Scientist: What surface does this nanobody cover on the membrane-bound proton-translocating pyrophosphatase from Oceanicaulis? Here are the sequences, each numbered sequentially.

Target: MREFGEDETCPRNVDVPSIVVPVESHHYLYGYAFVTPRICLARGVSETRFIERLHFMVDVMVRSAHRHPFHMDDQGVIDREATREVLLSALGEVVDPAQIERLDLLGSDIRPMN

Starting nanobody: EVQLVESGGGLVQPGGSLRLSCTASGMTGRILFMGWYRQAPGNQRELAATINLFGVARYADSVKGRFTISRDKNTVYLQMNSLKPEDTAVYYCHLYPIVGDRLGPQYWGQGTQVTVSS

Computed backbone of the complex, before any changes:
């Protein structure tokens, strides 16, 4: 069961195992987010061969998010644009960026430090 | 309209150097990846080098140690040293932007010929 329509927006995709990344609010560590990235593959990219690099992709996304933490607004909402930029930039360190059409963030569960 | 203009190609002897540059104009979003792909006659286009928003570079194994990619805003450079005949190809500037909350389309330059020949 997929959360997105396969025929329109993300027909060939890879769901990354949930990652735990820091979240800041007003320059302070607020807590951690559990996010599930979904990588939408470019046309002609083999899902099977792409998945062979999955552990490298998880590692680089987590490490990059620690260097460039996600930011949360006063409404408790993560800045999705900035978050995509961090994660996509990280993915390009280990895979050819031309293989990626889009990154979606499937759900986020934010756990405050307190 | 987004335009990519490459320059710096040419003919060079083995062991020589060339520096490619590519400038993007007409952009409305941030450029997430800039890079260079190359295509030799009879082959498919392949990645040579790419650089991300944070300045982290990735290279094809065949050019690692010899090529250096760098970026300055909307301009990307490829310094190619110790050139070999197998580096002969058309080099295409590549741009992968993000606009708003969506990934934009990939953009390709028109290509610049690099020929390494005795």
């Amino acid at each position: 069961m997929r959360e997105f329509g396969e025929d329109e927006t993300c027909p060939r995709n890879v769901d990354v195992p949930s990652i735990v990344v820091p979240v800041e609010s007003h320059h302070y560590l607020y807590g951690y987010a559990f996010v599930t990235p979904r990588i939408c593959l470019a046309r002609g990219v083999s899902e099977t061969r792409f998945i062979e690099r999955l552990h490298f992709m998880v590692d680089v996304m987590v490490r990059s998010a620690h260097r460039h933490p996600f930011h949360m607004d006063d409404q408790g909402v993560i800045d999705r644009e900035a978050t995509r930029e961090v994660l996509l930039s990280a993915l390009g360190e280990v895979v050819d960026p031309a293989q990626i059409e889009r990154l979606d963030l499937l759900g986020s569960d934010i756990r405050p430090m307190n | 309209e987004v335009q990519l203009v490459e320059s710096g190609g040419g003919l060079v002897q083995p062991g020589g150097s060339l520096r490619l540059s590519c400038t993007a104009s007409g952009m409305t979003g941030r450029i997430l990846f800039m890079g260079w792909y190359r295509q030799a006659p009879g082959n498919q286009r392949e990645l040579a080098a790419t650089i991300n928003l944070f300045g982290v570079a990735r290279y094809a194994d065949s050019v690692k140690g010899r090529f250096t990619i760098s970026r300055d805003k909307n301009t990307v450079y490829l310094q190619m040293n110790s050139l070999k005949p197998e580096d002969t190809a058309v080099y295409y500037c590549h741009l992968y932007p993000i606009v708003g909350d969506r990934l934009g389309p990939q953009y390709w330059g028109q290509g610049t010929q690099v020929t390494v020949s005795s």

Colleague: Mainly a helix running through target Glu85, Leu88, Ser89 and Glu93, and the stretch beyond it around Pro97 and Ala98. It mixes charged side chains with nonpolar patches. The structures and binding changes are all computed by a prediction model, not measured.

Scientist: Would the CDR2 swap N52T be worth keeping for binding?

Colleague: Not especially; predicted binding barely changes. Asn52 rests on target Ser89 and hydrogen-bonds to its backbone, while threonine only grazes Ser89 and Glu93. That bond seems dispensable here, and the starting design remains the incumbent.

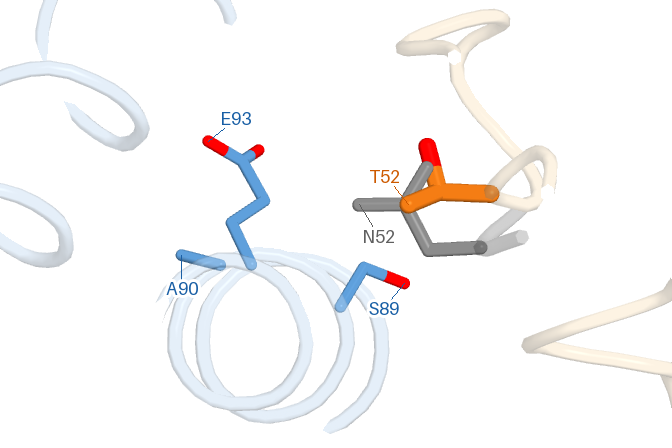
N52T beside target Ser89, Ala90 and Glu93, with the old side chain gray, the new one orange and target residues blue. Throughout, dashed lines are the polar contacts of just the one model drawn; the text follows the consensus of the predictions, so the two can differ.

Scientist: Would replacing the incumbent with F33Y+N52K improve our hit?

Colleague: No, a large predicted setback. Phe33, in CDR1, lies against target Leu88, Ser89, Gly92 and Pro97. An added hydroxyl might crowd that patch, or lysine might be too long at 52, but the mutant has no reliable pose to consult.

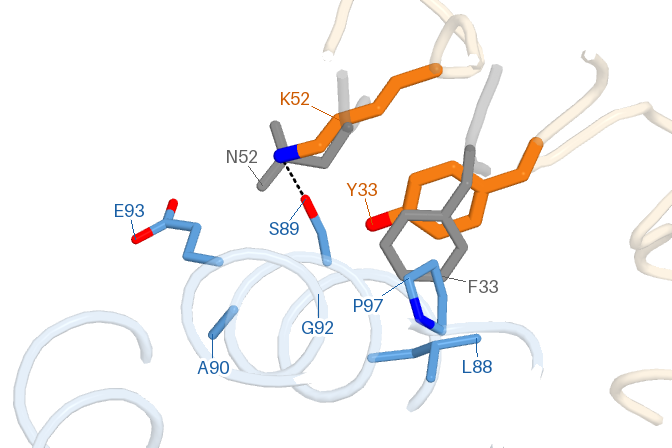
F33Y+N52K near target Leu88, Ser89, Gly92, Glu93 and Pro97.

Scientist: Is N52L+R58H worth synthesizing for tighter binding?

Colleague: No, it is predicted to bind far worse. Leucine cannot make Asn52's hydrogen bond, and histidine lacks the reach of Arg58, which lies along target Glu93, Val94 and Val95 from CDR2. The model cannot place this mutant with confidence, so either swap could be responsible.

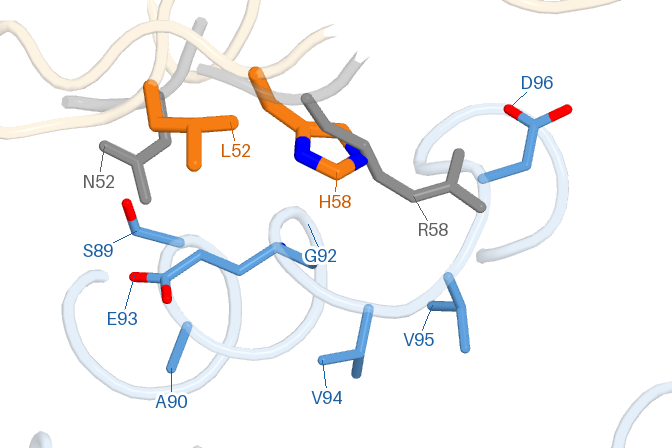
N52L+R58H near target Ser89, Glu93, Val94 and Val95.

Scientist: If we adopt V56I in CDR2, is it worth keeping?

Colleague: Yes, predicted binding improves. Both residues lean on target Glu93, and isoleucine's extra carbon may cover its side chain better. Elsewhere, binder Asp101 gains a salt bridge with target Arg84, and binder Gln106 bonds to the backbone of target Ala98. This becomes the incumbent.

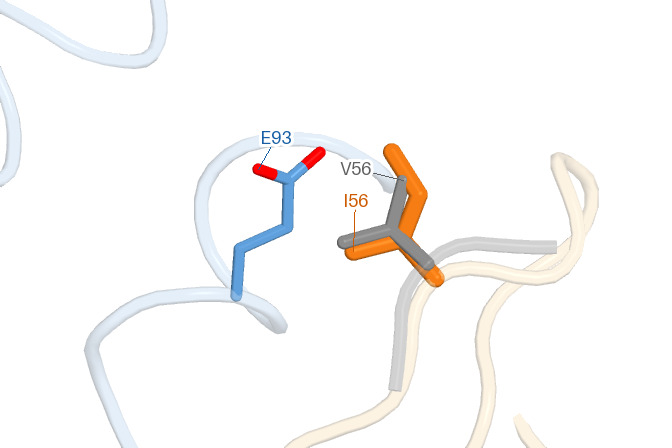
V56I beside target Glu93.

Scientist: Would moving to R30T+L32S in CDR1 improve our hit?

Colleague: No, a predicted setback. Arg30's salt bridge with target Glu85 gives way to a hydrogen bond from threonine. Leu32 covers target Glu85 and Leu88, whereas serine hardly reaches the helix, and binder Asp101 also loses its salt bridge. Lost charge pairing or lost nonpolar cover could explain it.

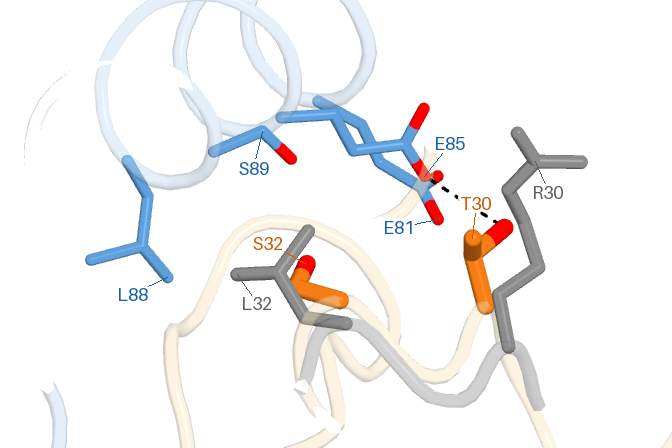
R30T+L32S near target Glu81, Glu85, Leu88 and Ser89.

Scientist: Is Y96R+Q106N in CDR3 worth making?

Colleague: Yes, it is predicted to bind better. Tyr96 sits on target Pro97 and bonds to the backbone of Ile100; arginine bonds to the backbone of both. Asn106 keeps glutamine's hold on target Ala98. Arginine's hydrogen-bond donors plausibly suit exposed carbonyls, though the swaps arrive together. Both join the incumbent.

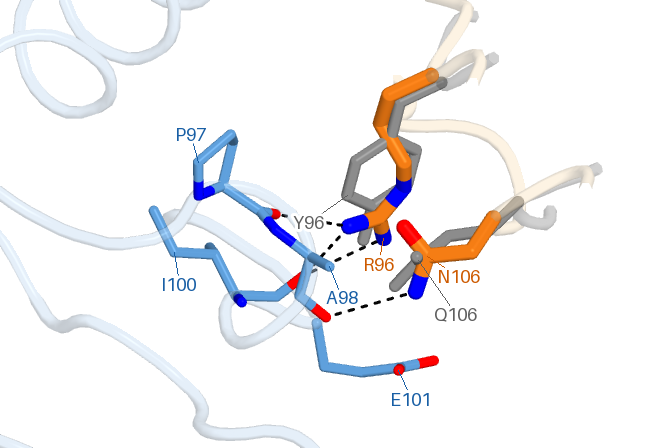
Y96R+Q106N near target Pro97, Ala98, Ile100 and Glu101.

Scientist: Would F33L+R58E be worth keeping?

Colleague: No, predicted binding declines sharply, and no trustworthy pose emerges. Leucine removes the flat ring over target Gly92 and Pro97. Glutamate might relieve repulsion from target Arg53, but it brings a negative charge near target Glu93. Either is a possible cause.

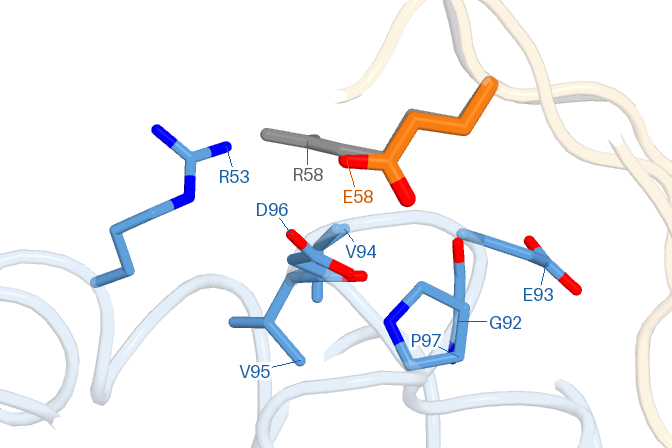
R58E laid onto the earlier design's pose, near target Arg53, Glu93, Val94 and Val95.

Scientist: Would trading the incumbent for R58F+I98L improve our hit?

Colleague: Yes, a predicted improvement. Phe58 gives up arginine's bond to the target Val94 backbone but still covers Glu93 through Val95, without a positive charge near target Arg53. In CDR3, Ile98 touches target Glu85, while leucine also reaches Glu81 and Arg84. Binder Asp101 switches its salt bridge from target Arg84 to Arg80. The credit can't be divided, and both swaps carry forward.

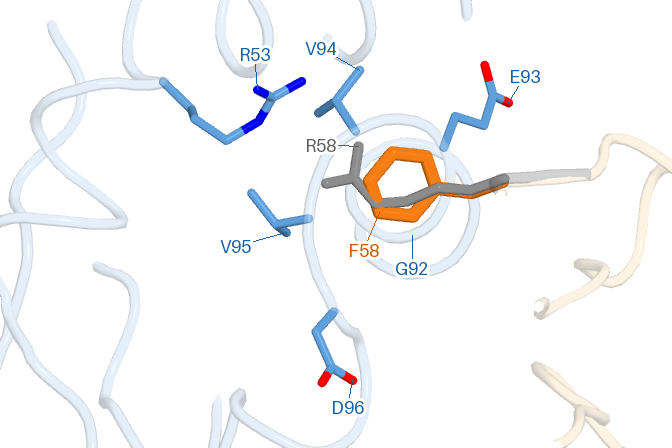
R58F near target Arg53, Glu93, Val94 and Val95.

Scientist: Is R30N+F58N worth synthesizing?

Colleague: Probably not; predicted binding looks unchanged. Asn30 replaces the salt bridge to target Glu85 with a hydrogen bond. Asn58 trades the ring's contact with the target valines for bonds to the Gly92 and Val95 backbone. Polar contacts may compensate for what is lost. The incumbent stays.

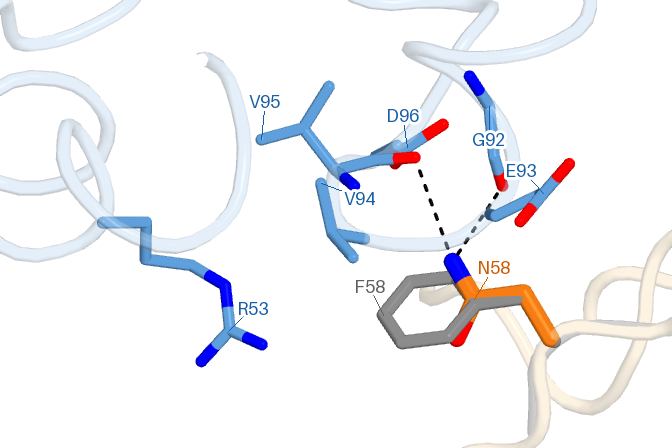
F58N near target Gly92, Glu93, Val94 and Val95.

Scientist: If we adopt F33M+L53M, should we keep it?

Colleague: No, predicted binding falls steeply, with no dependable pose. Flexible methionines replace Phe33's ring on the helix and CDR2's Leu53 against target Glu85. Every mutant so far that alters Phe33 fares badly, which suggests its shape matters, but each carries another swap.

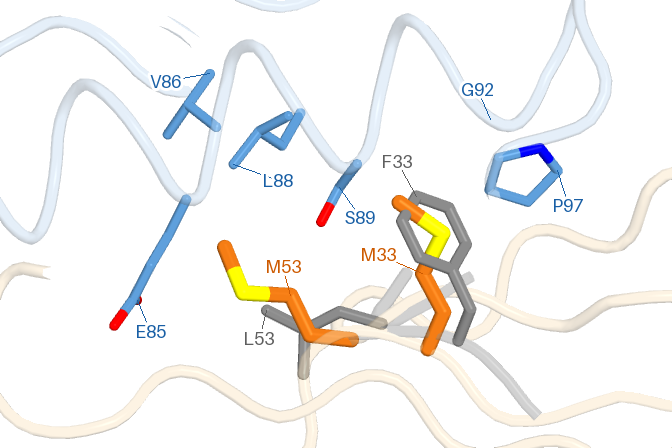
F33M+L53M near target Glu85, Leu88, Ser89, Gly92 and Pro97.

Scientist: Would switching to N106R improve our hit?

Colleague: No, a large predicted setback. Arginine keeps asparagine's bond to the target Ala98 backbone, adds one to Ile100 and forms a salt bridge with target Glu101. However, binder Arg96 loses its bond to target Pro97, and binder His94 leaves target Ala98. The bigger side chain may displace its neighbours at a cost the new bonds cannot repay.

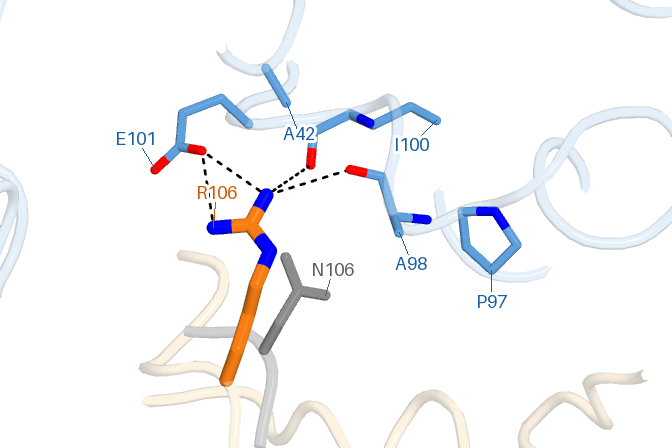
N106R near target Pro97, Ala98, Ile100 and Glu101.

Scientist: Is R96L worth making for tighter binding?

Colleague: No, it is expected to bind much worse. Leucine touches target Pro97 but cannot make arginine's backbone bonds to Pro97 and Ile100. Binder His94 and Asn106 also lose target Ala98. This lone swap suggests that Arg96 anchors the surrounding part of CDR3.

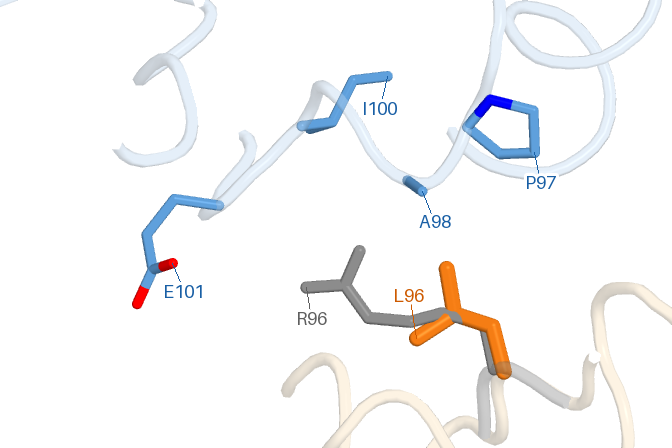
R96L near target Pro97, Ala98 and Ile100.

Scientist: Would F58R+R96Y be worth keeping?

Colleague: No, predicted binding declines greatly with these starting residues restored. Arg58 touches target Val94 and Val95 but misses Glu93. Tyr96 rests on target Pro97 and Ala98 without arginine's backbone bonds, and framework Tyr37 and Leu47 lose packing against target Asp96. That fits an anchoring role for Arg96 without isolating it.

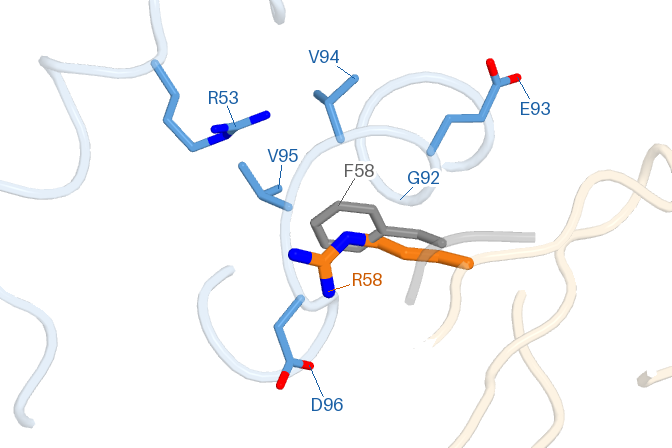
F58R near target Arg53, Glu93, Val94 and Val95.

Scientist: Would replacing the incumbent with N52R+L98I improve our hit?

Colleague: No, a major predicted setback. Arg52 keeps the bond to the target Ser89 backbone, but loses the one Asn52 now makes to Glu93. Ile98 retreats from target Glu81 and Arg84, and CDR1 sheds contacts with Glu85 and Leu88. Bulk at 52 may shift the binder along the helix, although the other swap could contribute.

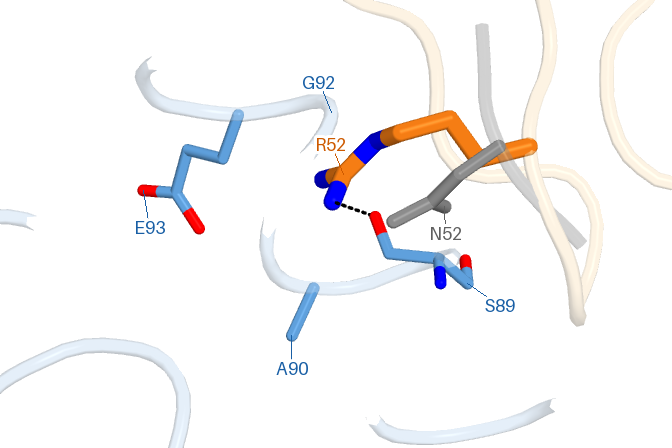
N52R near target Ser89, Gly92 and Glu93.

Scientist: Is I56L+F58N worth synthesizing?

Colleague: Probably not; binding is predicted to be about level. Leu56 leans on target Glu93 as isoleucine does, and Asn58 again trades ring packing for bonds to the target Gly92 and Val95 backbone. Binder Asn52 loses its bond to target Glu93 at little apparent cost. We keep the incumbent.

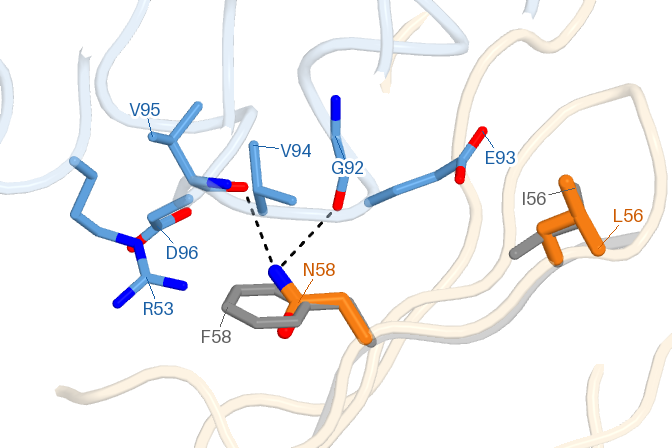
I56L+F58N near target Gly92, Glu93, Val94 and Val95.

Scientist: If we adopt F58Y, is it worth keeping?

Colleague: Not especially; computed binding hardly moves. Tyrosine covers target Glu93 through Val95 like phenylalanine, and adds a bond to the Val94 backbone. That may merely replace a bond to water. Phe58 stays.

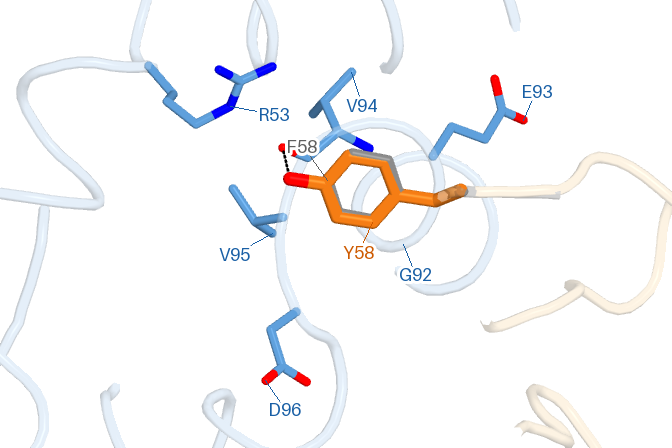
F58Y near target Glu93, Val94 and Val95.

Scientist: Would moving to R96F+R102I improve our hit?

Colleague: No, a large predicted setback, with no credible pose. Phenylalanine cannot make Arg96's backbone bonds. Isoleucine removes the salt bridge from CDR3's Arg102 to target Glu8, along with a possible repulsion from the target's own Arg102. Given R96L, the swap at 96 may be enough to explain it.

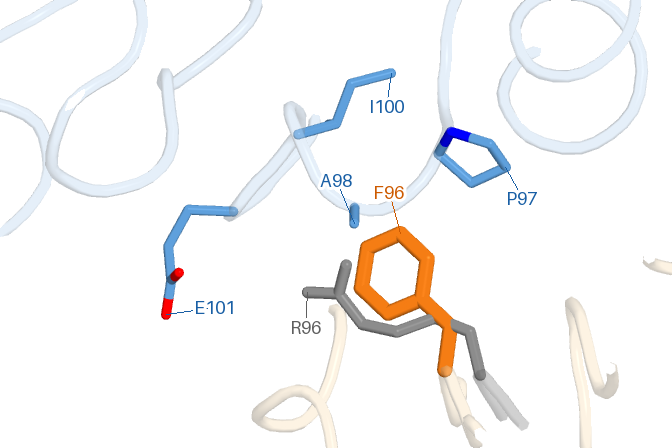
R96F near target Pro97, Ala98 and Ile100.

Scientist: Is D101Q in CDR3 worth synthesizing?

Colleague: No, it is predicted to bind far worse. Asp101 forms a salt bridge with target Arg80, while neutral glutamine only rests against Glu81. Binder Phe33, His94 and Leu98 lose contacts too, so the charge pair probably helps seat the binder.

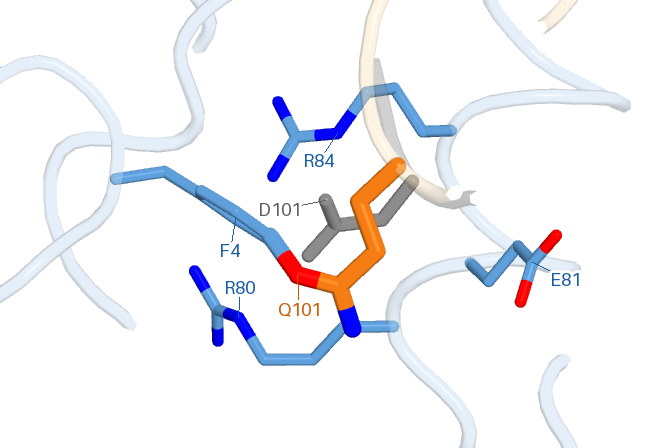
D101Q near target Arg80, Glu81 and Arg84.

Scientist: Which design comes out best overall?

Colleague: The one carrying V56I+R58F+Y96R+I98L+Q106N. It has a confidently modelled interface and is predicted to bind far better than the start.

Its sequence is: EVQLVESGGGLVQPGGSLRLSCTASGMTGRILFMGWYRQAPGNQRELAATINLFGIAFYADSVKGRFTISRDKNTVYLQMNSLKPEDTAVYYCHLRPLVGDRLGPNYWGQGTQVTVSS

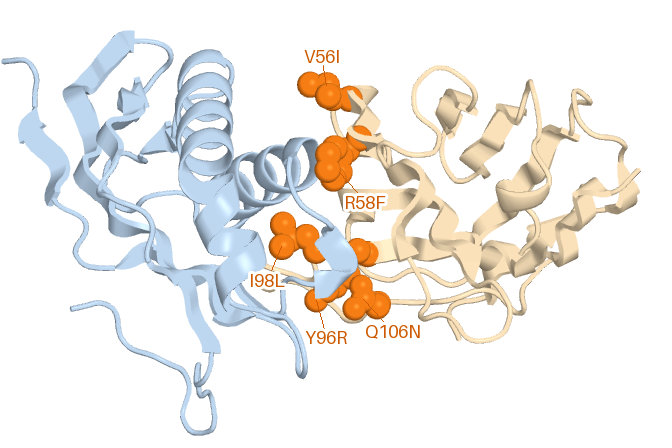
The final complex, with the target pale blue, the binder pale orange and side chains that differ from the start as orange spheres.

Scientist: So what does this target want from a binder?

Colleague: The clearest predicted preferences are in CDR3: arginine at binder 96 for the backbone of target Pro97 and Ile100, aspartate at 101 for target Arg80 or Arg84, and a compact amide at 106 beside target Ala98. Along the helix, the predictions favor isoleucine over valine at 56. They also lean toward Leu32, Phe33, Leu98 and a small polar residue at 52, though that evidence comes mostly from paired swaps. Position 58 appears more forgiving, accepting phenylalanine, tyrosine or, in paired swaps, asparagine.

They argue against a nonpolar residue at 96, losing the charge at 101, and arginine at 106. An added salt bridge is no guarantee of better predicted binding when neighbouring contacts come apart.